Nanobody substitutions against a bacterial DUF1540 domain-containing protein

The site on this bacterial DUF1540 domain-containing protein is built almost entirely from loops, which mix acidic side chains, lysines, glycines and a few hydrophobic groups. A binder has to repay the cost of stripping water from these polar surfaces while finding something to pack against. Every structure and binding effect described here is computed, not measured.

Target sequence: MSELTCGVSNCTYNKDCCCCKGDIMVGGKHACDCDNTCCESFHKRSGDSFTSAVSHPSKTISIDCEAVKCVYNSDYRCHADHVDIKGGNAGTSMETLCATFKEK

Starting nanobody: QVQLQESGGGLVQPGGSLRLSCAASGTITLDHRTGWYRQAPGKERELVASIKRDGSTEYAESVEGRFTISRDNVKNTLYLQMNSLKPEDTAMYYCRDLLHDSWGQGTQVTVSS

Predicted complex (target, then binder):
Amino acid sequence: MSELTCGVSNCTYNKDCCCCKGDIMVGGKHACDCDNTCCESFHKRSGDSFTSAVSHPSKTISIDCEAVKCVYNSDYRCHADHVDIKGGNAGTSMETLCATFKEK
Amino acid sequence: QVQLQESGGGLVQPGGSLRLSCAASGTITLDHRTGWYRQAPGKERELVASIKRDGSTEYAESVEGRFTISRDNVKNTLYLQMNSLKPEDTAMYYCRDLLHDSWGQGTQVTVSS
Repeated sequence: MSELTCGVSNCTYNKDCCCCKGDIMVGGKHACDCDNTCCESFHKRSGDSFTSAVSHPSKTISIDCEAVKCVYNSDYRCHADHVDIKGGNAGTSMETLCATFKEK
Repeated sequence: QVQLQESGGGLVQPGGSLRLSCAASGTITLDHRTGWYRQAPGKERELVASIKRDGSTEYAESVEGRFTISRDNVKNTLYLQMNSLKPEDTAMYYCRDLLHDSWGQGTQVTVSS
């Protein structure tokens, strides 16, 4: 479990810089820096956004991660104490990134 | 402390060209994913172009082939060359540094005959 700060304020799961989804997937299988990572769980907020099945926001969540070159990645899971997700006003998940990424 | 400052906007005729610049100062170095967004009146801010640390670029379909993003890491400056401008390109254009969640103040581009 990691603490999460999410700056993607237009994500349907974002509430008070926390994630209401309970877990997220960070993409970037071949990433060598944070620019090539993303939050694959991003969903752009709209009038039809469905958030009612999601738990209340939490400062800690489970983070699955495909960025195997990250020092914090072990067995496709993030073990960082704190994770920052960036990308406010994103249109797609590709406009987000994990700012905590650090190459081995 | 982060500061981004856009320049180069203005009034131009359809088919014309403009070059936008974004200078970064303070603790920001424009050496990670950075880009240009635009916002027309009554519309959401949208991605126009971005450039990653490795130099790879991405463009909105509406501007591909007409706009070119580039970056000068020595001058710490991001550029957007806009060619073949159309009235639909009229918007406030913003510089964005994704890693620091930073925005510039914007520069107005108006394409009108």

Numbering is sequential along each chain, not by an antibody scheme. All substitutions are in the binder, and each mutant is compared with the parent, the best design so far.

For binding to the target, p.Arg33Asn/p.Leu99Pro is predicted to be very harmful. In the parent, CDR1 Arg33 lies against target Asp35 and hydrogen bonds to the target backbone at Asp35, Thr37, Met94 and Thr96, while CDR3 Leu99 touches target Ala99. The mutant has no reliable placement. Asparagine lacks arginine's reach and proline constrains the backbone, so either could be responsible.

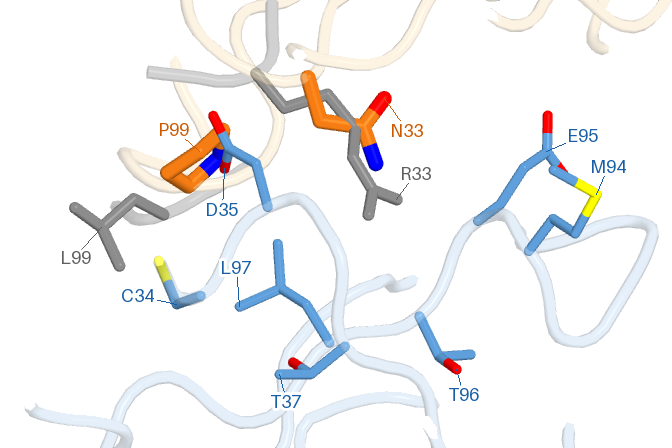
Binder p.Arg33Asn/p.Leu99Pro near target Asp35, Thr37 and Met94 to Leu97, with old side chains gray, new ones orange and target residues blue. Throughout, dashed lines are the polar contacts of just the one model drawn; the discussion ignores those that don't recur across predictions.

Following p.Arg96Lys, the complex shows essentially unchanged predicted binding. At the base of CDR3, lysine keeps the hydrogen bond that arginine makes to the backbone of target Gly88. Binder Asp101 gains hydrogen bonds to the backbone of target Gly87 and Gly88, without evident benefit. The parent stays.

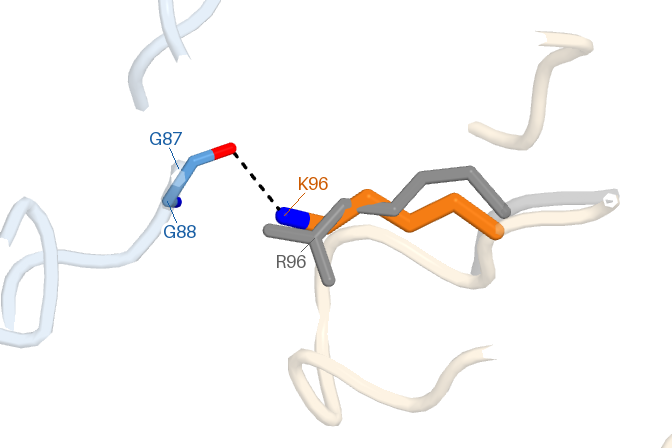
Binder p.Arg96Lys beside target Gly87 and Gly88.

As a variant of the parent, p.Arg96Asn is predicted to be about equally effective. The shorter, neutral side chain loses the bond to target Gly88 and finds no lasting replacement. That bond and the positive charge both appear dispensable. The substitution is not kept.

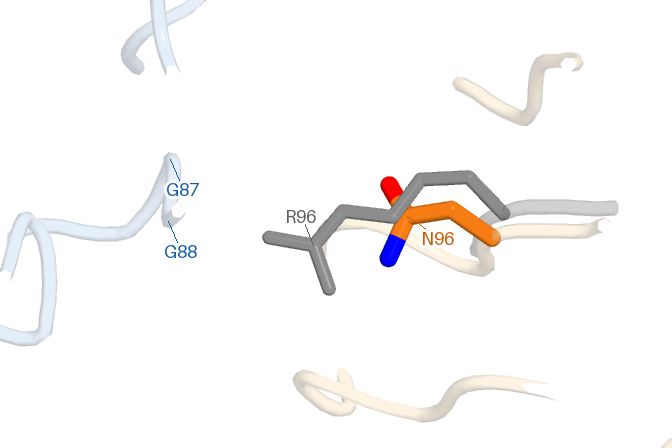
Binder p.Arg96Asn with target Gly87 and Gly88.

Mutant p.Lys52Ser/p.Arg96His is computed to bind far more loosely than the parent. CDR2 Lys52 normally rests on target Asp35 and hydrogen bonds to target Asn36, and Arg96 reaches target Gly88; the mutant cannot be positioned with confidence. Since position 96 tolerates other changes, losing the long, positive Lys52 beside an acidic loop is the likelier cause, though neither substitution is tested alone.

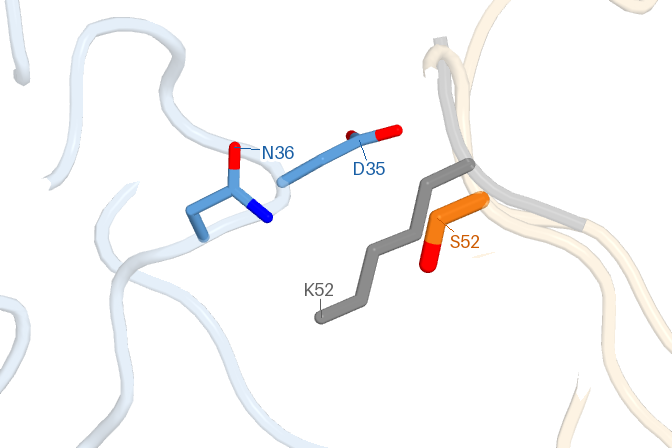
Binder p.Lys52Ser beside target Asp35 and Asn36.

By the model's reckoning, p.Arg33Lys/p.Leu98Lys is a much weaker binder than the parent, and its binding geometry is uncertain. Lys33 keeps the charge but lacks the branched guanidinium group that lets arginine bridge backbone carbonyls. Lys98 puts a charge where CDR3 leucine packs against target Gly87 and Leu97. Both are plausible costs, and they cannot be separated here.

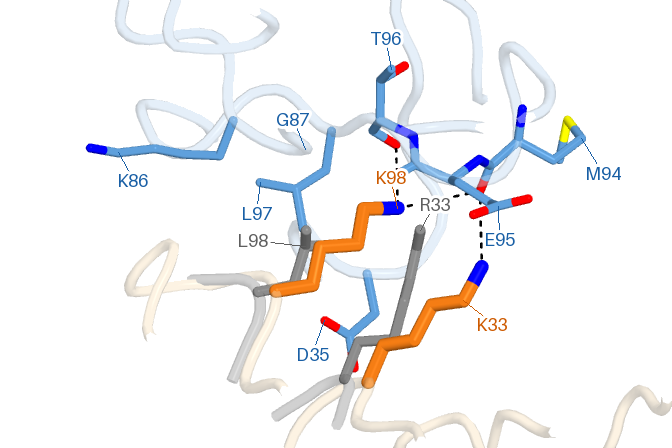
Binder p.Arg33Lys/p.Leu98Lys among target Asp35, Lys86, Gly87 and Met94 to Leu97.

The binder receives p.Arg96Leu, and the predicted outcome for binding is an improvement. Leucine gives up the hydrogen bond to target Gly88 and makes no persistent target contact, so the contacts do not explain the gain. Asparagine also removes the charge, without benefit, which suggests that leucine's hydrophobic shape helps, perhaps by supporting CDR3. This mutant becomes the parent.

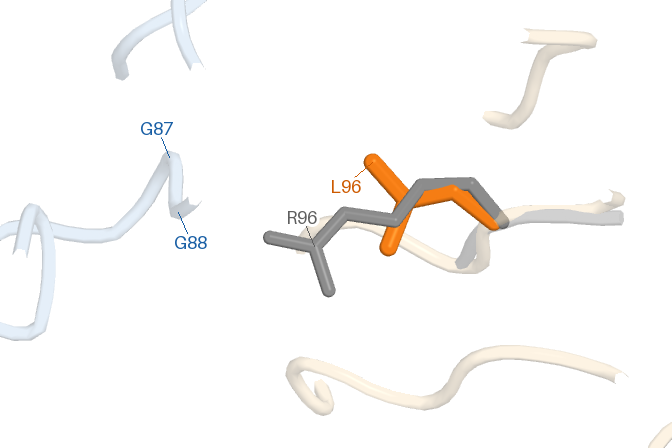
Binder p.Arg96Leu near target Gly87 and Gly88.

For binding to the target, p.Leu98Trp is predicted to be beneficial. In the current parent, Leu98 contacts target Lys86, Gly87 and Leu97. Tryptophan keeps only the Leu97 contact but adds a hydrogen bond to the backbone of target Glu95. An indole offers both a broad nonpolar face and an NH donor, which may suit a spot where a leucine adjoins exposed backbone. Elsewhere, binder Arg45 comes to rest on target Asn89, while binder Arg33 loses its bonds to the backbone of target Asp35 and Thr96. Trp98 is carried forward.

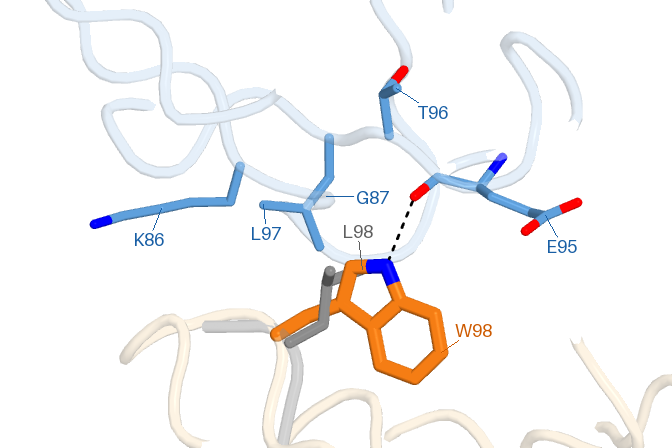
Binder p.Leu98Trp with target Lys86, Gly87, Glu95, Thr96 and Leu97.

Following p.Arg53Gly, the complex shows impaired predicted binding. This CDR2 residue hydrogen bonds to target Asp35 through its own backbone, and glycine preserves that bond. The loss may instead come from removing a positive charge near target Asp33 and Asp35, or from a floppier loop. The parent stays.

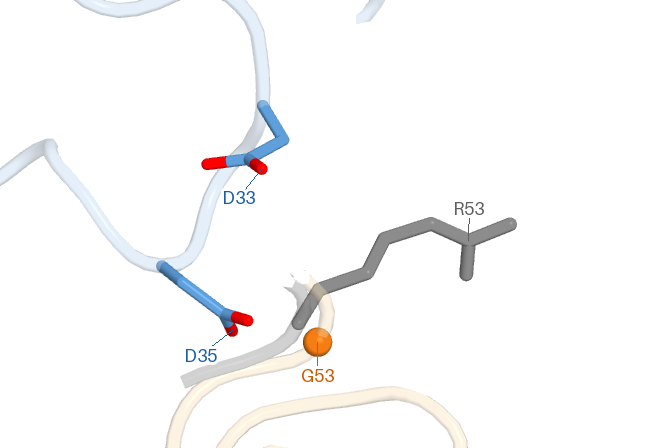
Binder p.Arg53Gly near target Asp33 and Asp35.

As a variant of the parent, p.Asp101Glu is expected to bind about equally well. CDR3 Asp101 lies against target Lys86 and forms a salt bridge with it; the longer glutamate keeps the packing but not the bridge. Binder His32 gains a hydrogen bond and binder Arg53 a salt bridge to target Asp33, and the backbone of binder Leu99 bonds to target Lys86. These changes may offset one another, and the mutant is not kept.

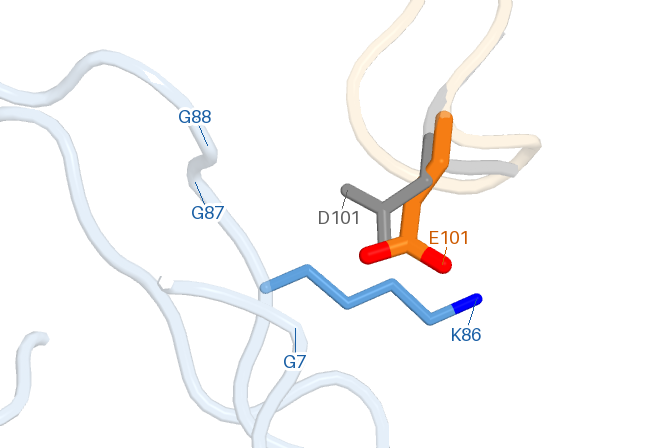
Binder p.Asp101Glu with target Gly7, Lys86, Gly87 and Gly88.

Mutant p.Arg53Lys/p.Asp101Glu is computed to bind more tightly than the parent. Lys53 retains the backbone bond to target Asp35 and the positive charge, and Glu101 again touches target Lys86 without a salt bridge. Binder Arg33 now packs against target Leu97, and binder Leu99 meets target Cys34 and makes the backbone bond to target Lys86. Because Glu101 alone is neutral, Lys53 appears to contribute, either by itself or in combination with it. Both pass into the new parent.

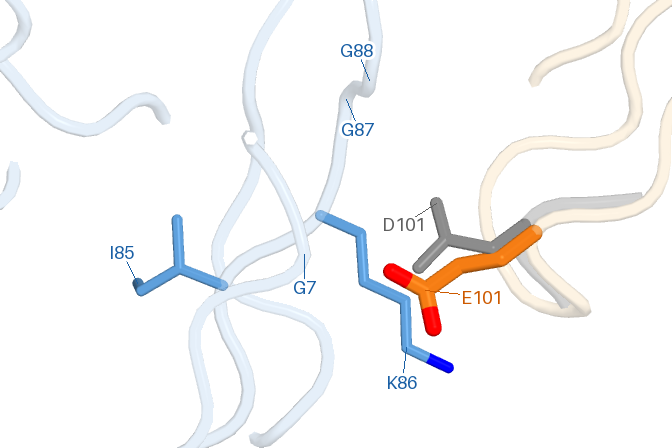
Binder p.Asp101Glu in the double mutant, with target Gly7 and Ile85 to Gly88.

By the model's reckoning, p.Arg33Trp binds far more weakly than the parent. Arg33 now spans two target loops, contacting Asp35 on one side and Leu97 and the Met94 backbone on the other. With tryptophan, no convincing complex emerges. A rigid, uncharged ring probably cannot reproduce that bridge, and this single substitution shows that position 33 is sensitive in its own right.

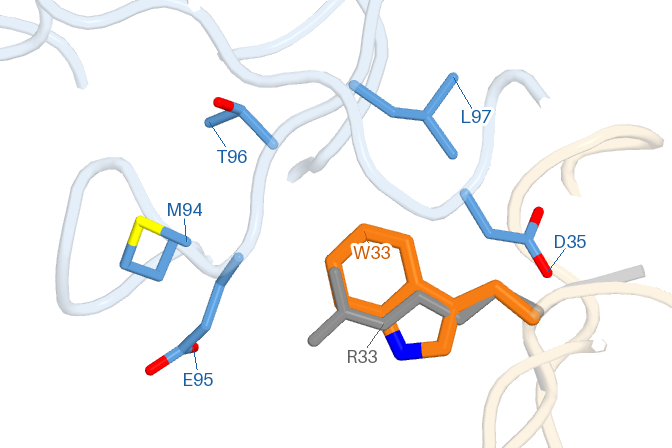
Binder p.Arg33Trp between target Asp35 and Met94 to Leu97.

The binder receives p.Leu99Ile, and the predicted outcome for binding is no real change. Isoleucine keeps the backbone bond to target Lys86 but loses leucine's packing against target Cys34 and Ala99. Binder Arg33 also leaves target Leu97, and binder Tyr37 leaves target Asn89. These contacts seem to carry little weight. Leu99 is retained.

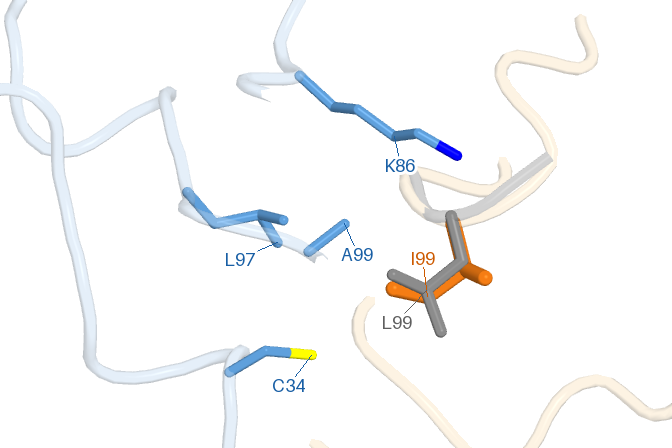
Binder p.Leu99Ile with target Cys34, Lys86, Leu97 and Ala99.

For binding to the target, p.Glu101Tyr is predicted to be strongly harmful. Glutamate sits against target Lys86, whereas tyrosine shifts to target Gly88, and binder Leu99 loses touch with target Cys34. Even without a salt bridge, a negative charge near the lysine may matter, and the bulky ring may displace CDR3. The parent stays.

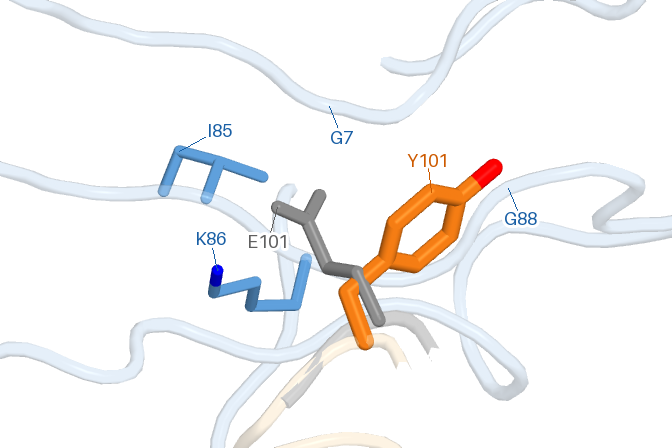
Binder p.Glu101Tyr with target Gly7, Ile85, Lys86 and Gly88.

Following p.His32Arg, the complex shows severely impaired predicted binding. CDR1 His32 only grazes target Cys34 and Asp35, yet the mutant has no dependable docked arrangement. Such light contacts do not account for the loss. Arginine may crowd the interface or disturb neighbouring binder Arg33, despite a charge that looks suited to the acidic loop.

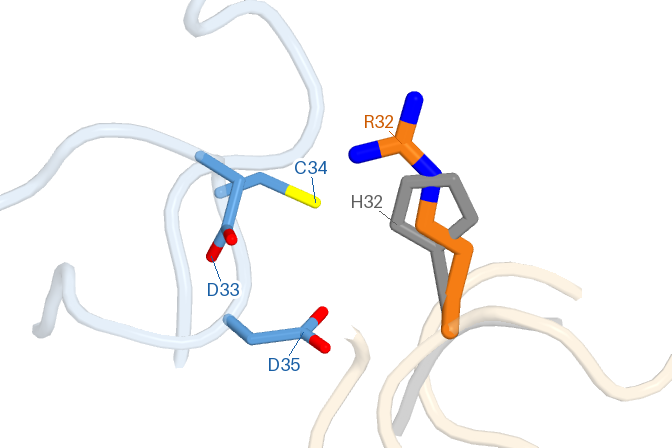
Binder p.His32Arg beside target Asp33, Cys34 and Asp35.

As a variant of the parent, p.Glu101Leu is predicted to be a far weaker binder. Leucine replaces the carboxylate beside target Lys86 with hydrocarbon, and the model no longer settles on a placement. With aspartate and glutamate both tolerated and tyrosine and leucine both costly, charge is a likelier explanation than size alone.

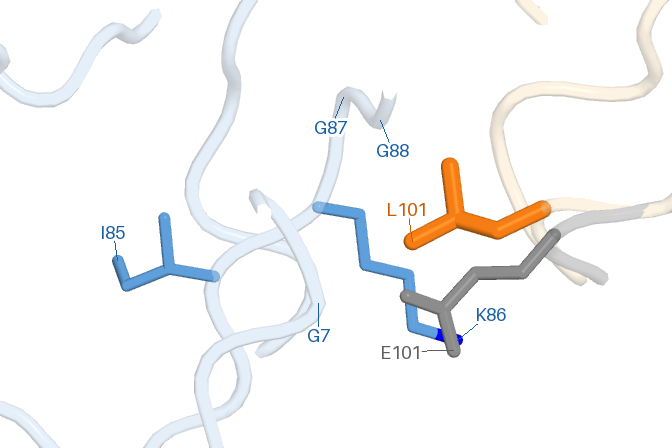
Binder p.Glu101Leu laid onto the parent's pose, with target Gly7 and Ile85 to Gly88.

Mutant p.Arg33Ser is computed to bind far more loosely than the parent, with no trustworthy bound geometry. Serine is probably too short to reach from target Asp35 to the Met94 backbone and Leu97. Since both a small polar residue and a large aromatic one fare badly, arginine's combination of length, charge and hydrogen bond donors seems to be what counts.

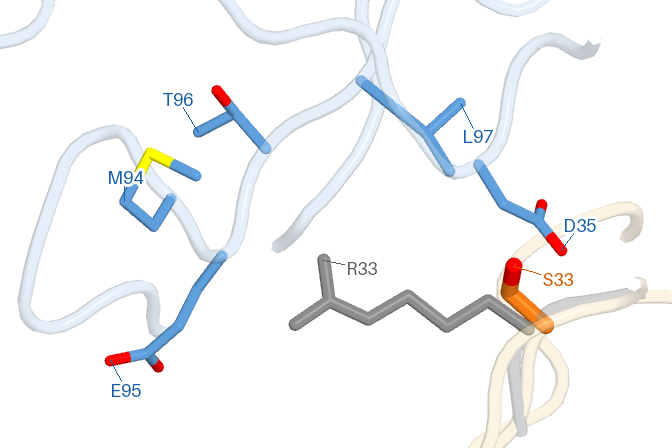
Binder p.Arg33Ser laid onto the parent's pose, with target Asp35 and Met94 to Leu97.

The best design carries p.Arg53Lys/p.Arg96Leu/p.Leu98Trp/p.Asp101Glu. It is predicted to bind far better than the starting nanobody, with moderate confidence in the modelled interface.

Final sequence: QVQLQESGGGLVQPGGSLRLSCAASGTITLDHRTGWYRQAPGKERELVASIKKDGSTEYAESVEGRFTISRDNVKNTLYLQMNSLKPEDTAMYYCLDWLHESWGQGTQVTVSS

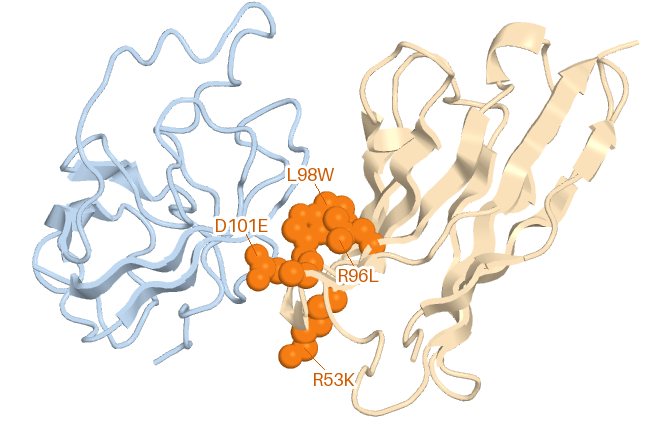
The whole final complex, with the target pale blue, the binder pale orange and side chains that differ from the start as orange spheres.

The predictions favor a binder that meets the target's acidic Asp33 to Asn36 loop with long, positive side chains: Arg33, which also reaches target Met94 and Leu97, Lys53, and probably Lys52. In CDR3 they favor Trp98 against target Leu97 and the Glu95 backbone, an acidic residue at 101 beside target Lys86, and leucine at 96, although it has no steady contact with the target. Position 99 accepts leucine or isoleucine. The binder's framework also takes part, with Tyr37 and Leu47 at target Glu95, Glu44 paired with target Lys44, and Tyr37, Arg45 and Trp103 on target Asn89, but none of these positions is varied. Nor is binder Asp54, which hydrogen bonds to target Asn36 while sitting near the like charge of target Asp33. The predictions argue against replacing binder Arg33, putting arginine at 32 or glycine at 53, and exchanging the acid at 101 for a hydrophobic or aromatic side chain.